Biochemist: Which surface does this minibinder cover on the target, an AbiEii/AbiGii toxin family nucleotidyl transferase from Ignavibacteria?

Target: MEDLFSKFLELTKELKNQQVEYVLIGGMAINLHGFARNTEDIDLFVQPDELNIEKLRTALFNVFHDEQLEEITINELEKYSVIRYGSEFGFFIDLITRIGEKFNYEDLRWNEMKIDDCVIRVADVETLYKLKEKTYREIDAMDLRFLQMKMKNKND

Starting binder: MKYAVEAAIKKKDGNRTYPLEYFYGENEIYDSLDDVLKVVKKAIKEYKKKGDNYELEITIEEV

The two are predicted to dock like this:
């Protein structure tokens, strides 16, 4: 089976096998918190150090076997706000090492979620809200409302 | 007045459906057009380093 979610799980297994320091953010992370909406992106916030990016390239290559993944270096990740890999399976992997001046990897709070036999590092609801509150896109407004409601229910 | 800019450097690879894409300005809002132009200039400089098989797409939106 090579559907999108099955491939996503294969990727997360490999990220764990290679001990990549990452946090899942964005639409897929929001889906895993219970807001079902369409997403074609897997957003990975990754720790920006040479060894971790080497592990990341190994993990991605073991899943996708694409030579262009060798172009994803720490120098390139530091130059750009996002590097996007378009997989042949019809979804995108966005690689992010910082968001503005506010967020570095160590600022993210995450929890492990177990889905099937996969363990996934998923940004918590408060972190997801903070990451999205300064965006302008319409889909982000819906995500923000969901996250806000989820935080309020937890604080009740 | 606020602006969003997305500058994307994309490979012109007719044999590949989904080449790597490199983005500047994504997920940021700028307070001045001067700041947007700084992003555009940086994107152009990097685009020229990538060679002739790349294209640069720039979208600017007032928000």

Structural biologist: The binder's second strand pairs with the target strand around S81 to R84, and other contacts reach the helices bearing Q68, E71, E76 and K79 and a loop at Y136. Residues numbered above 63 are the target's; the others we discuss are the binder's. All structures and outcomes here are computed predictions, untested by experiment.

Biochemist: Binder Y18 hydrogen-bonds through its backbone to target Q68 and lies against G86 and S87; E26 bonds likewise to S81 and touches V82. If the starting design acquires Y18L/E26D, which way does binding move?

Structural biologist: Upward, the prediction says, making this mutant the incumbent, our best so far. Both new residues only graze the target, but K11 gains a salt bridge to E71 and P19 settles against Q68 and Y85, while L20 loses its backbone bond to Q68. The benefit may be indirect.

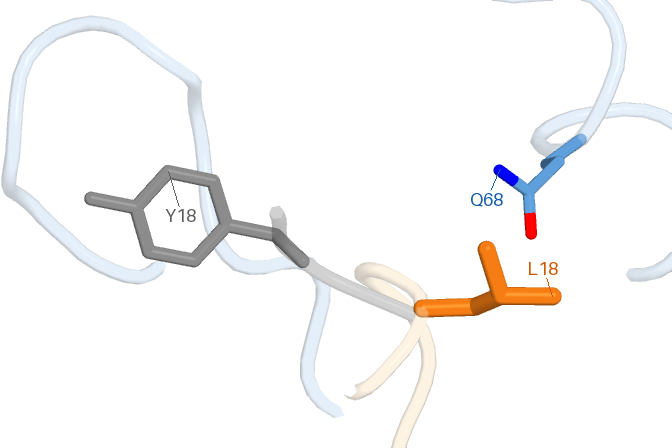
Y18L near target Q68, with the old side chain gray, the new one orange and target residues blue. Dashes in these pictures mark polar contacts in a single prediction; the description keeps to bonds found in a majority of the models.

Biochemist: K11 has that salt bridge, and V63 rests on target Y136. Is K11Y/V63Y stronger or weaker than the incumbent?

Structural biologist: Predicted weaker. Y63 still meets Y136, but Y11 finds no lasting partner. Losing the charge pair with E71 is a plausible cause.

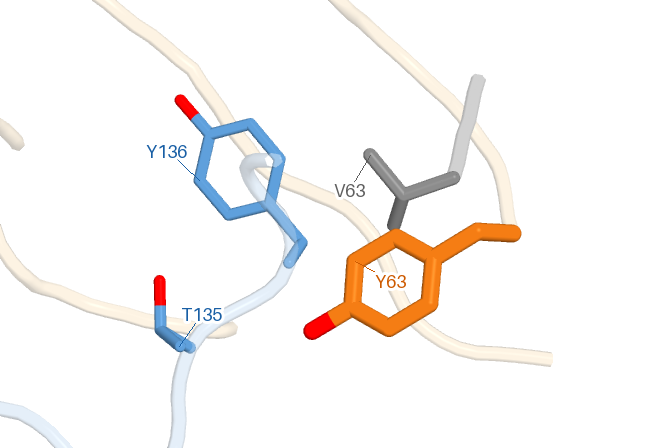
V63Y beside target T135 and Y136.

Biochemist: E6 has no steady contact, while K50 pairs with target E76 and touches Y80. Does E6W/K50M gain affinity?

Structural biologist: No, predicted affinity falls. W6 only brushes Y136, and M50 only brushes Y80. Uncharged methionine cannot replace the salt bridge, which may explain the drop.

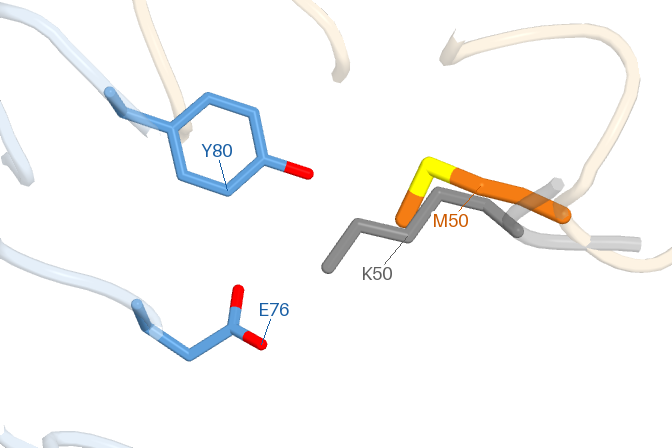
K50M with target E76 and Y80.

Biochemist: I9 leans on target Y80, and L18 grazes Q68. What happens to binding in I9L/L18V?

Structural biologist: It is expected to go down. L9 keeps Y80, V18 reaches Y85 and G86, and F23 loses a backbone hydrogen bond to S81. These contacts offer no clear explanation.

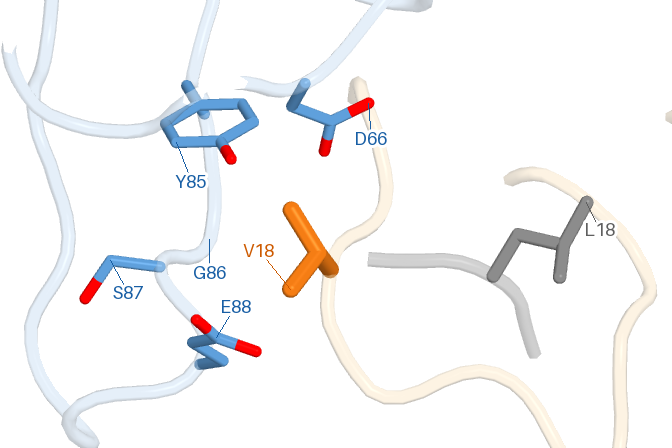
L18V near target D66, Y85, G86, S87 and E88.

Biochemist: F23 pairs backbones with target S81 and V82 and lies against V82 and R84; V63 touches Y136. What happens when the binder carries F23W/V63I?

Structural biologist: Modelled binding stays level, so the incumbent stands. W23 keeps the pairing and the V82 contact, and I63 keeps Y136. Both sites seem to accept a larger hydrophobic group.

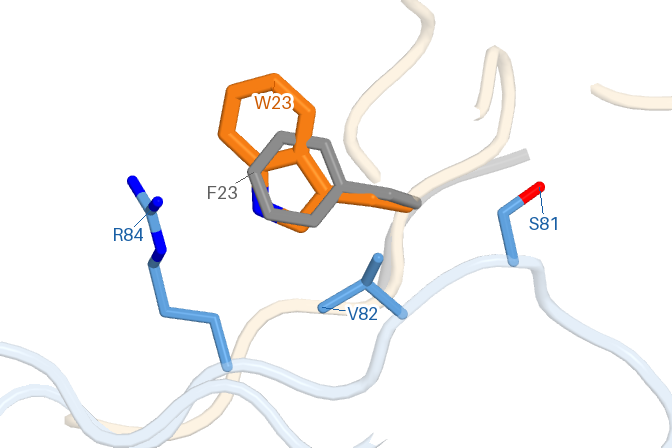
F23W alongside target S81, V82 and R84.

Biochemist: L20 sits among target Q68, E71, I72 and Y85. Which way would L20A move binding?

Structural biologist: Downward, by prediction. Alanine makes only glancing contacts, and Y22 loses its hydrogen bond to E71. Leucine's bulk probably fills a hollow that a methyl group cannot.

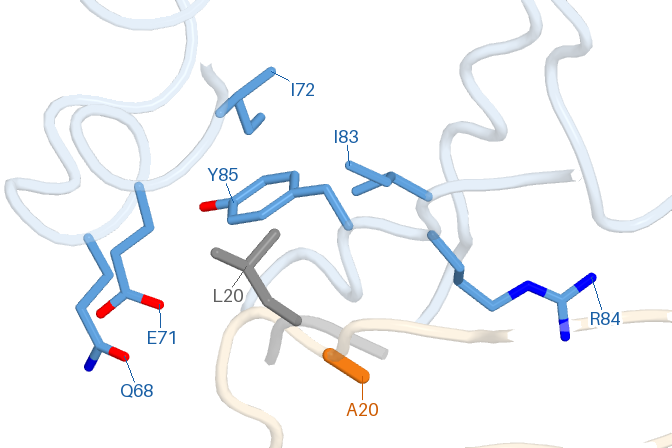
L20A among target Q68, E71, I72, I83, R84 and Y85.

Biochemist: A4 touches target Y136. P19 contacts Q68 and Y85 and pairs backbones with G86. Is A4K/P19Q stronger or weaker?

Structural biologist: Neither; it is predicted on par and isn't kept. K4 skims Y136 and R137, and Q19 retains only the G86 bond. New contacts from K11 to Q68, and from L18 to Q68 and E88, may compensate.

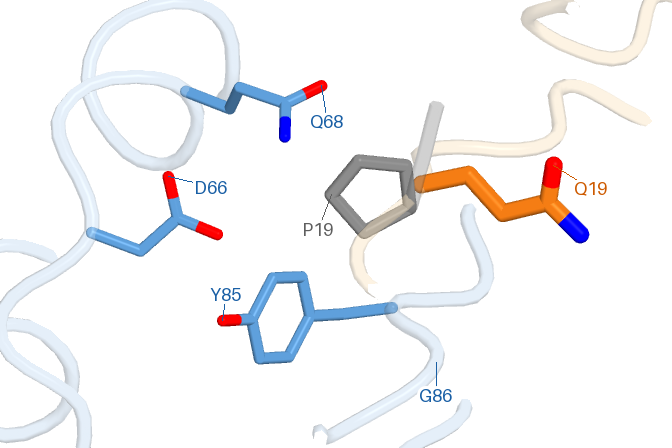
P19Q near target D66, Q68, Y85 and G86.

Biochemist: E21 pairs backbones with target R84. Y22 hydrogen-bonds to E71 and nestles against Y80 and I83. Does E21V/Y22E gain affinity?

Structural biologist: No, computed affinity drops. V21 keeps the pairing and leans on R84. E22 still touches Y80, but loses E71 and I83 and brings negative charge close to E76. I suspect the missing ring and that repulsion.

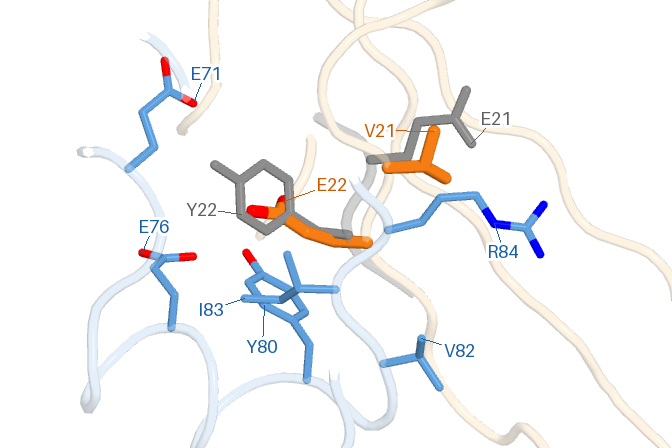
E21V/Y22E with target E71, E76, Y80, V82, I83 and R84.

Biochemist: In the binder's loops, L18 grazes target Q68 and G25 grazes S81. What happens in L18T/G25Q?

Structural biologist: Predicted binding goes down. Both contacts stay faint, and F23's backbone bond to S81 goes. The loop might need glycine's flexibility, but the contacts don't settle it.

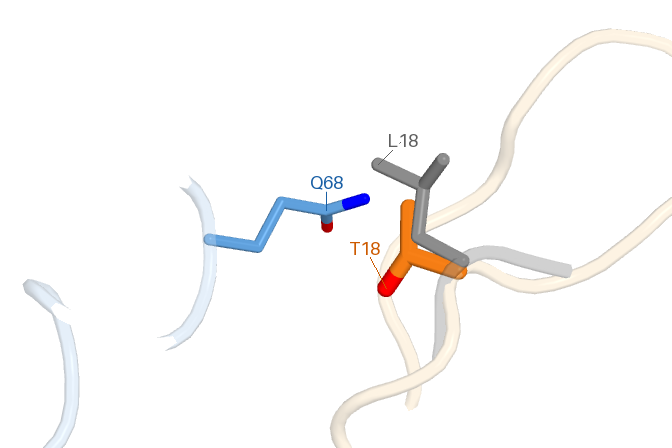
L18T near target Q68.

Biochemist: I29, also in a loop, rests on target Y136. What happens when the binder carries I29K?

Structural biologist: Binding is expected to stay level, and the incumbent remains. Lysine still lies against Y136, presumably using its hydrocarbon stem. F23's bond to S81 goes here too, so that loss alone need not be costly.

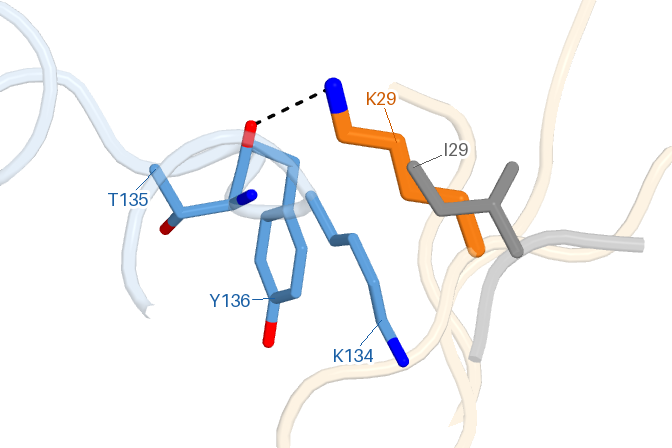
I29K beside target K134, T135 and Y136.

Biochemist: E61, on the binder's third strand, just reaches target Y136. Which way would E61M move binding?

Structural biologist: Upward in the prediction, giving a new incumbent. M61 lies against Y136 as I29 leaves it, and D26 gains a backbone bond to G100. Methionine suits an aromatic neighbor, but the gain could equally come from those surrounding adjustments.

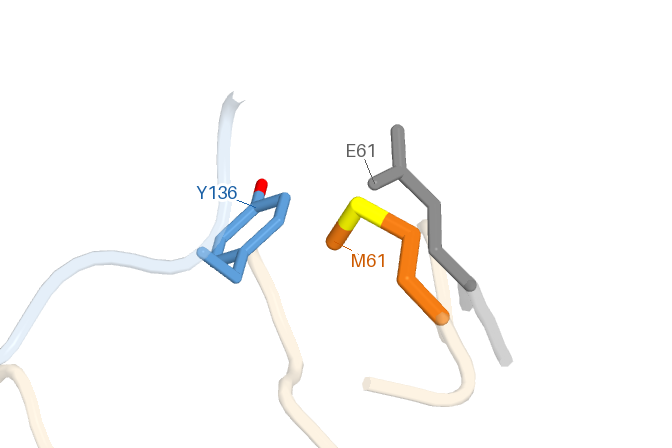
E61M beside target Y136.

Biochemist: Y22 still holds target E71, Y80 and I83. Is Y22Q stronger or weaker?

Structural biologist: Predicted far weaker. Q22 merely skims V82 and I83, L20 loses Y85, and D26 loses a salt bridge with R98. Glutamine is neutral, so repulsion isn't needed to do harm here; the tyrosine itself appears essential.

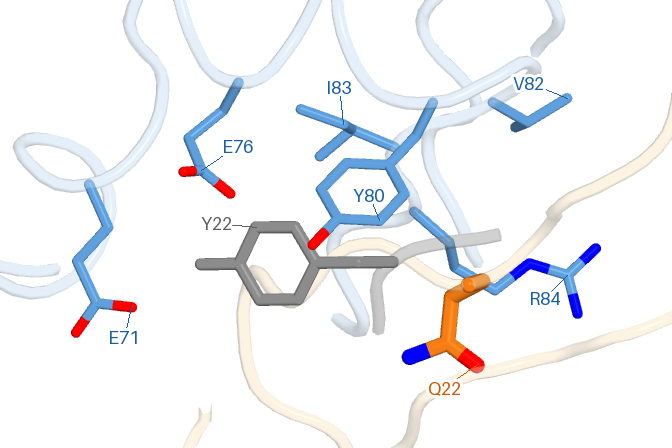
Y22Q with target E71, E76, Y80, V82, I83 and R84.

Biochemist: E21 pairs backbones with target R84. Does E21D gain affinity?

Structural biologist: No, it lowers predicted affinity. The pairing survives, but F23 loses its bond to S81, and D26 its links to R98 and G100. Aspartate is a poor strand former and may unsettle this segment.

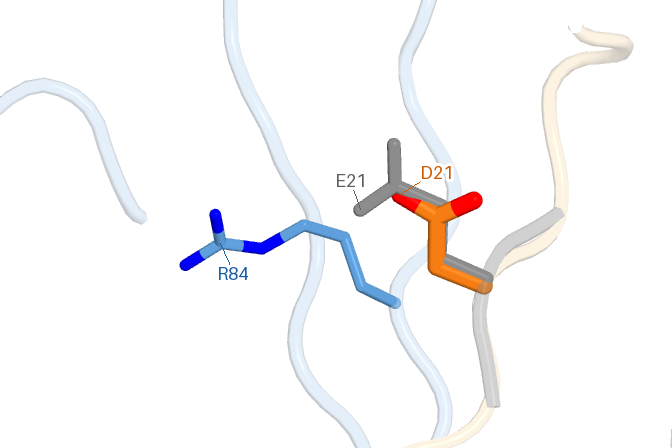
E21D beside target R84.

Biochemist: With E21 on that same pairing and Y24 against target Y80, what happens in E21V/Y24M?

Structural biologist: Modelled binding goes up, and this becomes the incumbent. V21 and M24 keep those contacts. K11 and D13 gain hydrogen bonds to Q68, though D26 lets go of R98 and G100. Valine's liking for strands may help, but neither substitution can be credited alone. It does point to Y22E as the liability in E21V/Y22E.

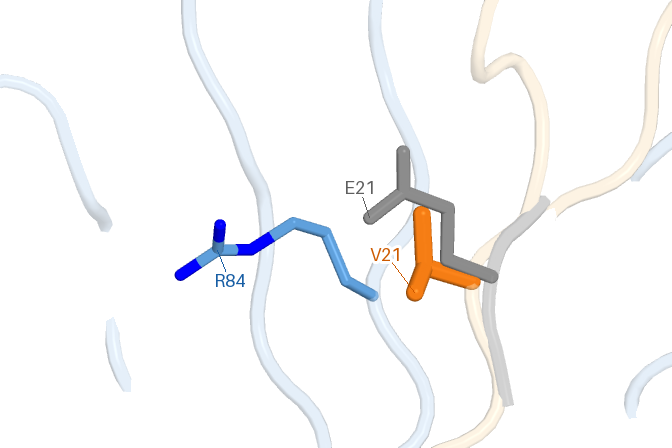
E21V beside target R84.

Biochemist: Neither K10, in the binder's first strand, nor K38, in its helix, steadily touches the target. What happens when it carries K10R/K38D?

Structural biologist: Predicted binding deteriorates. Neither new residue makes steady contact, yet the bonds to Q68 pass from K11 and D13 to the backbones of L18 and L20. The effect seems indirect, and its cause is unclear.

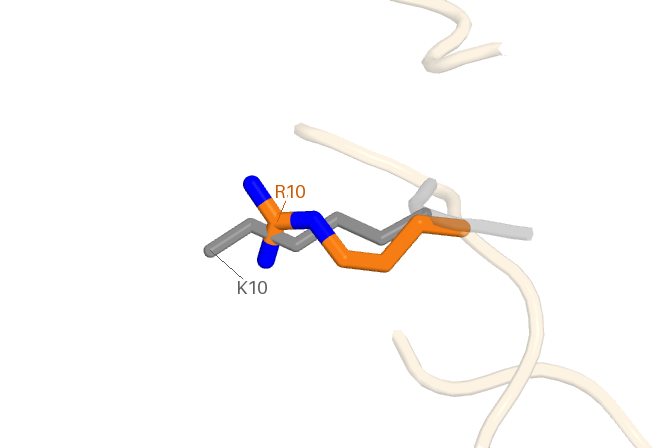
K10R, with no target residue close enough to draw.

Biochemist: P19 touches target Q68 and pairs with G86; Y22 engages E71, E76, Y80 and I83. Which way would P19D/Y22E move binding?

Structural biologist: Sharply downward, by prediction. The binder shifts position: D19 only brushes R84 and Y85, E22 pairs backbones with V82, and R16 loses its salt bridge to D66. This fits Y22 being an anchor, though P19D may contribute.

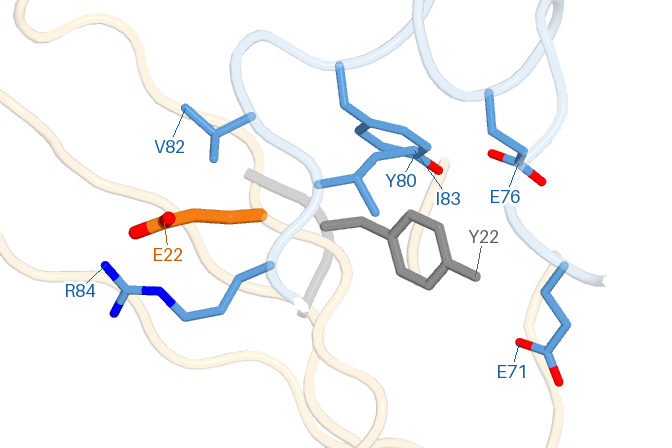
Y22E with target E71, E76, Y80, V82, I83 and R84.

Biochemist: M61 rests on target Y136. Is the reversion M61E stronger or weaker?

Structural biologist: Neither; it is computed to be about on par, so M61 stays. Glutamate now hydrogen-bonds to Y136, perhaps making up for the lost packing. Methionine's earlier advantage seems to depend on the rest of the binder.

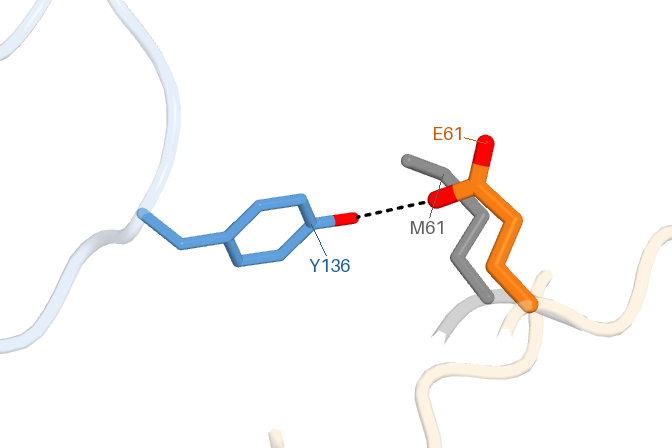
M61E beside target Y136.

Biochemist: E46, on the binder's helix, lies against target K79 and forms a salt bridge with it. Does E46F gain affinity?

Structural biologist: No, predicted affinity falls. F46 contacts K79 and Y80, but the salt bridge is gone, as are the bonds from K11 and D13 to Q68. Added hydrophobic contact apparently doesn't repay those losses.

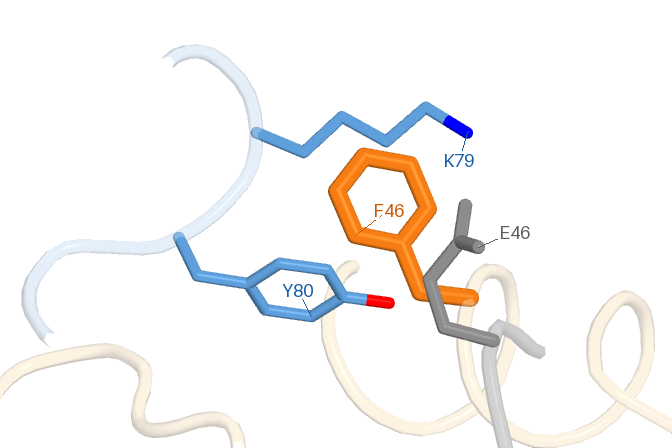
E46F with target K79 and Y80.

Biochemist: Which design comes out best overall?

Structural biologist: The one carrying Y18L/E21V/Y24M/E26D/E61M. It is predicted to bind far better than the start, with a confidently modelled interface.

Final binder: MKYAVEAAIKKKDGNRTLPLVYFMGDNEIYDSLDDVLKVVKKAIKEYKKKGDNYELEITIMEV

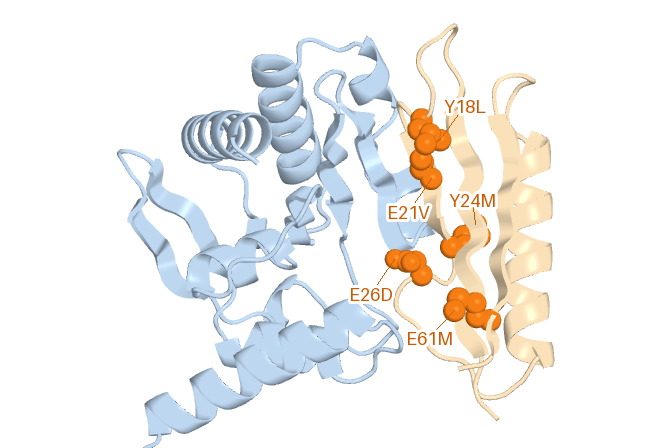
The final complex, with the target pale blue, the binder pale orange and side chains differing from the start as orange spheres.

Biochemist: So what does this target want from a binder?

Structural biologist: The predictions favor a strand paired with target S81, V82 and R84, anchored by binder L20 against I72 and Y85 and by Y22, whose ring meets Y80 and I83 while it hydrogen-bonds to E71. Position 21 takes valine or glutamate, and 23 a large aromatic. Around that core they favor complementary charges: binder K11 with target E71, R16 with D66, E46 with K79 and K50 with E76, although R16 is never varied and only E46 is changed alone. Binder positions 29, 61 and 63, near Y136, look more forgiving.

They argue against shrinking L20, swapping Y22 for glutamine or glutamate, putting aspartate at 21, or trading salt bridges for hydrophobic bulk.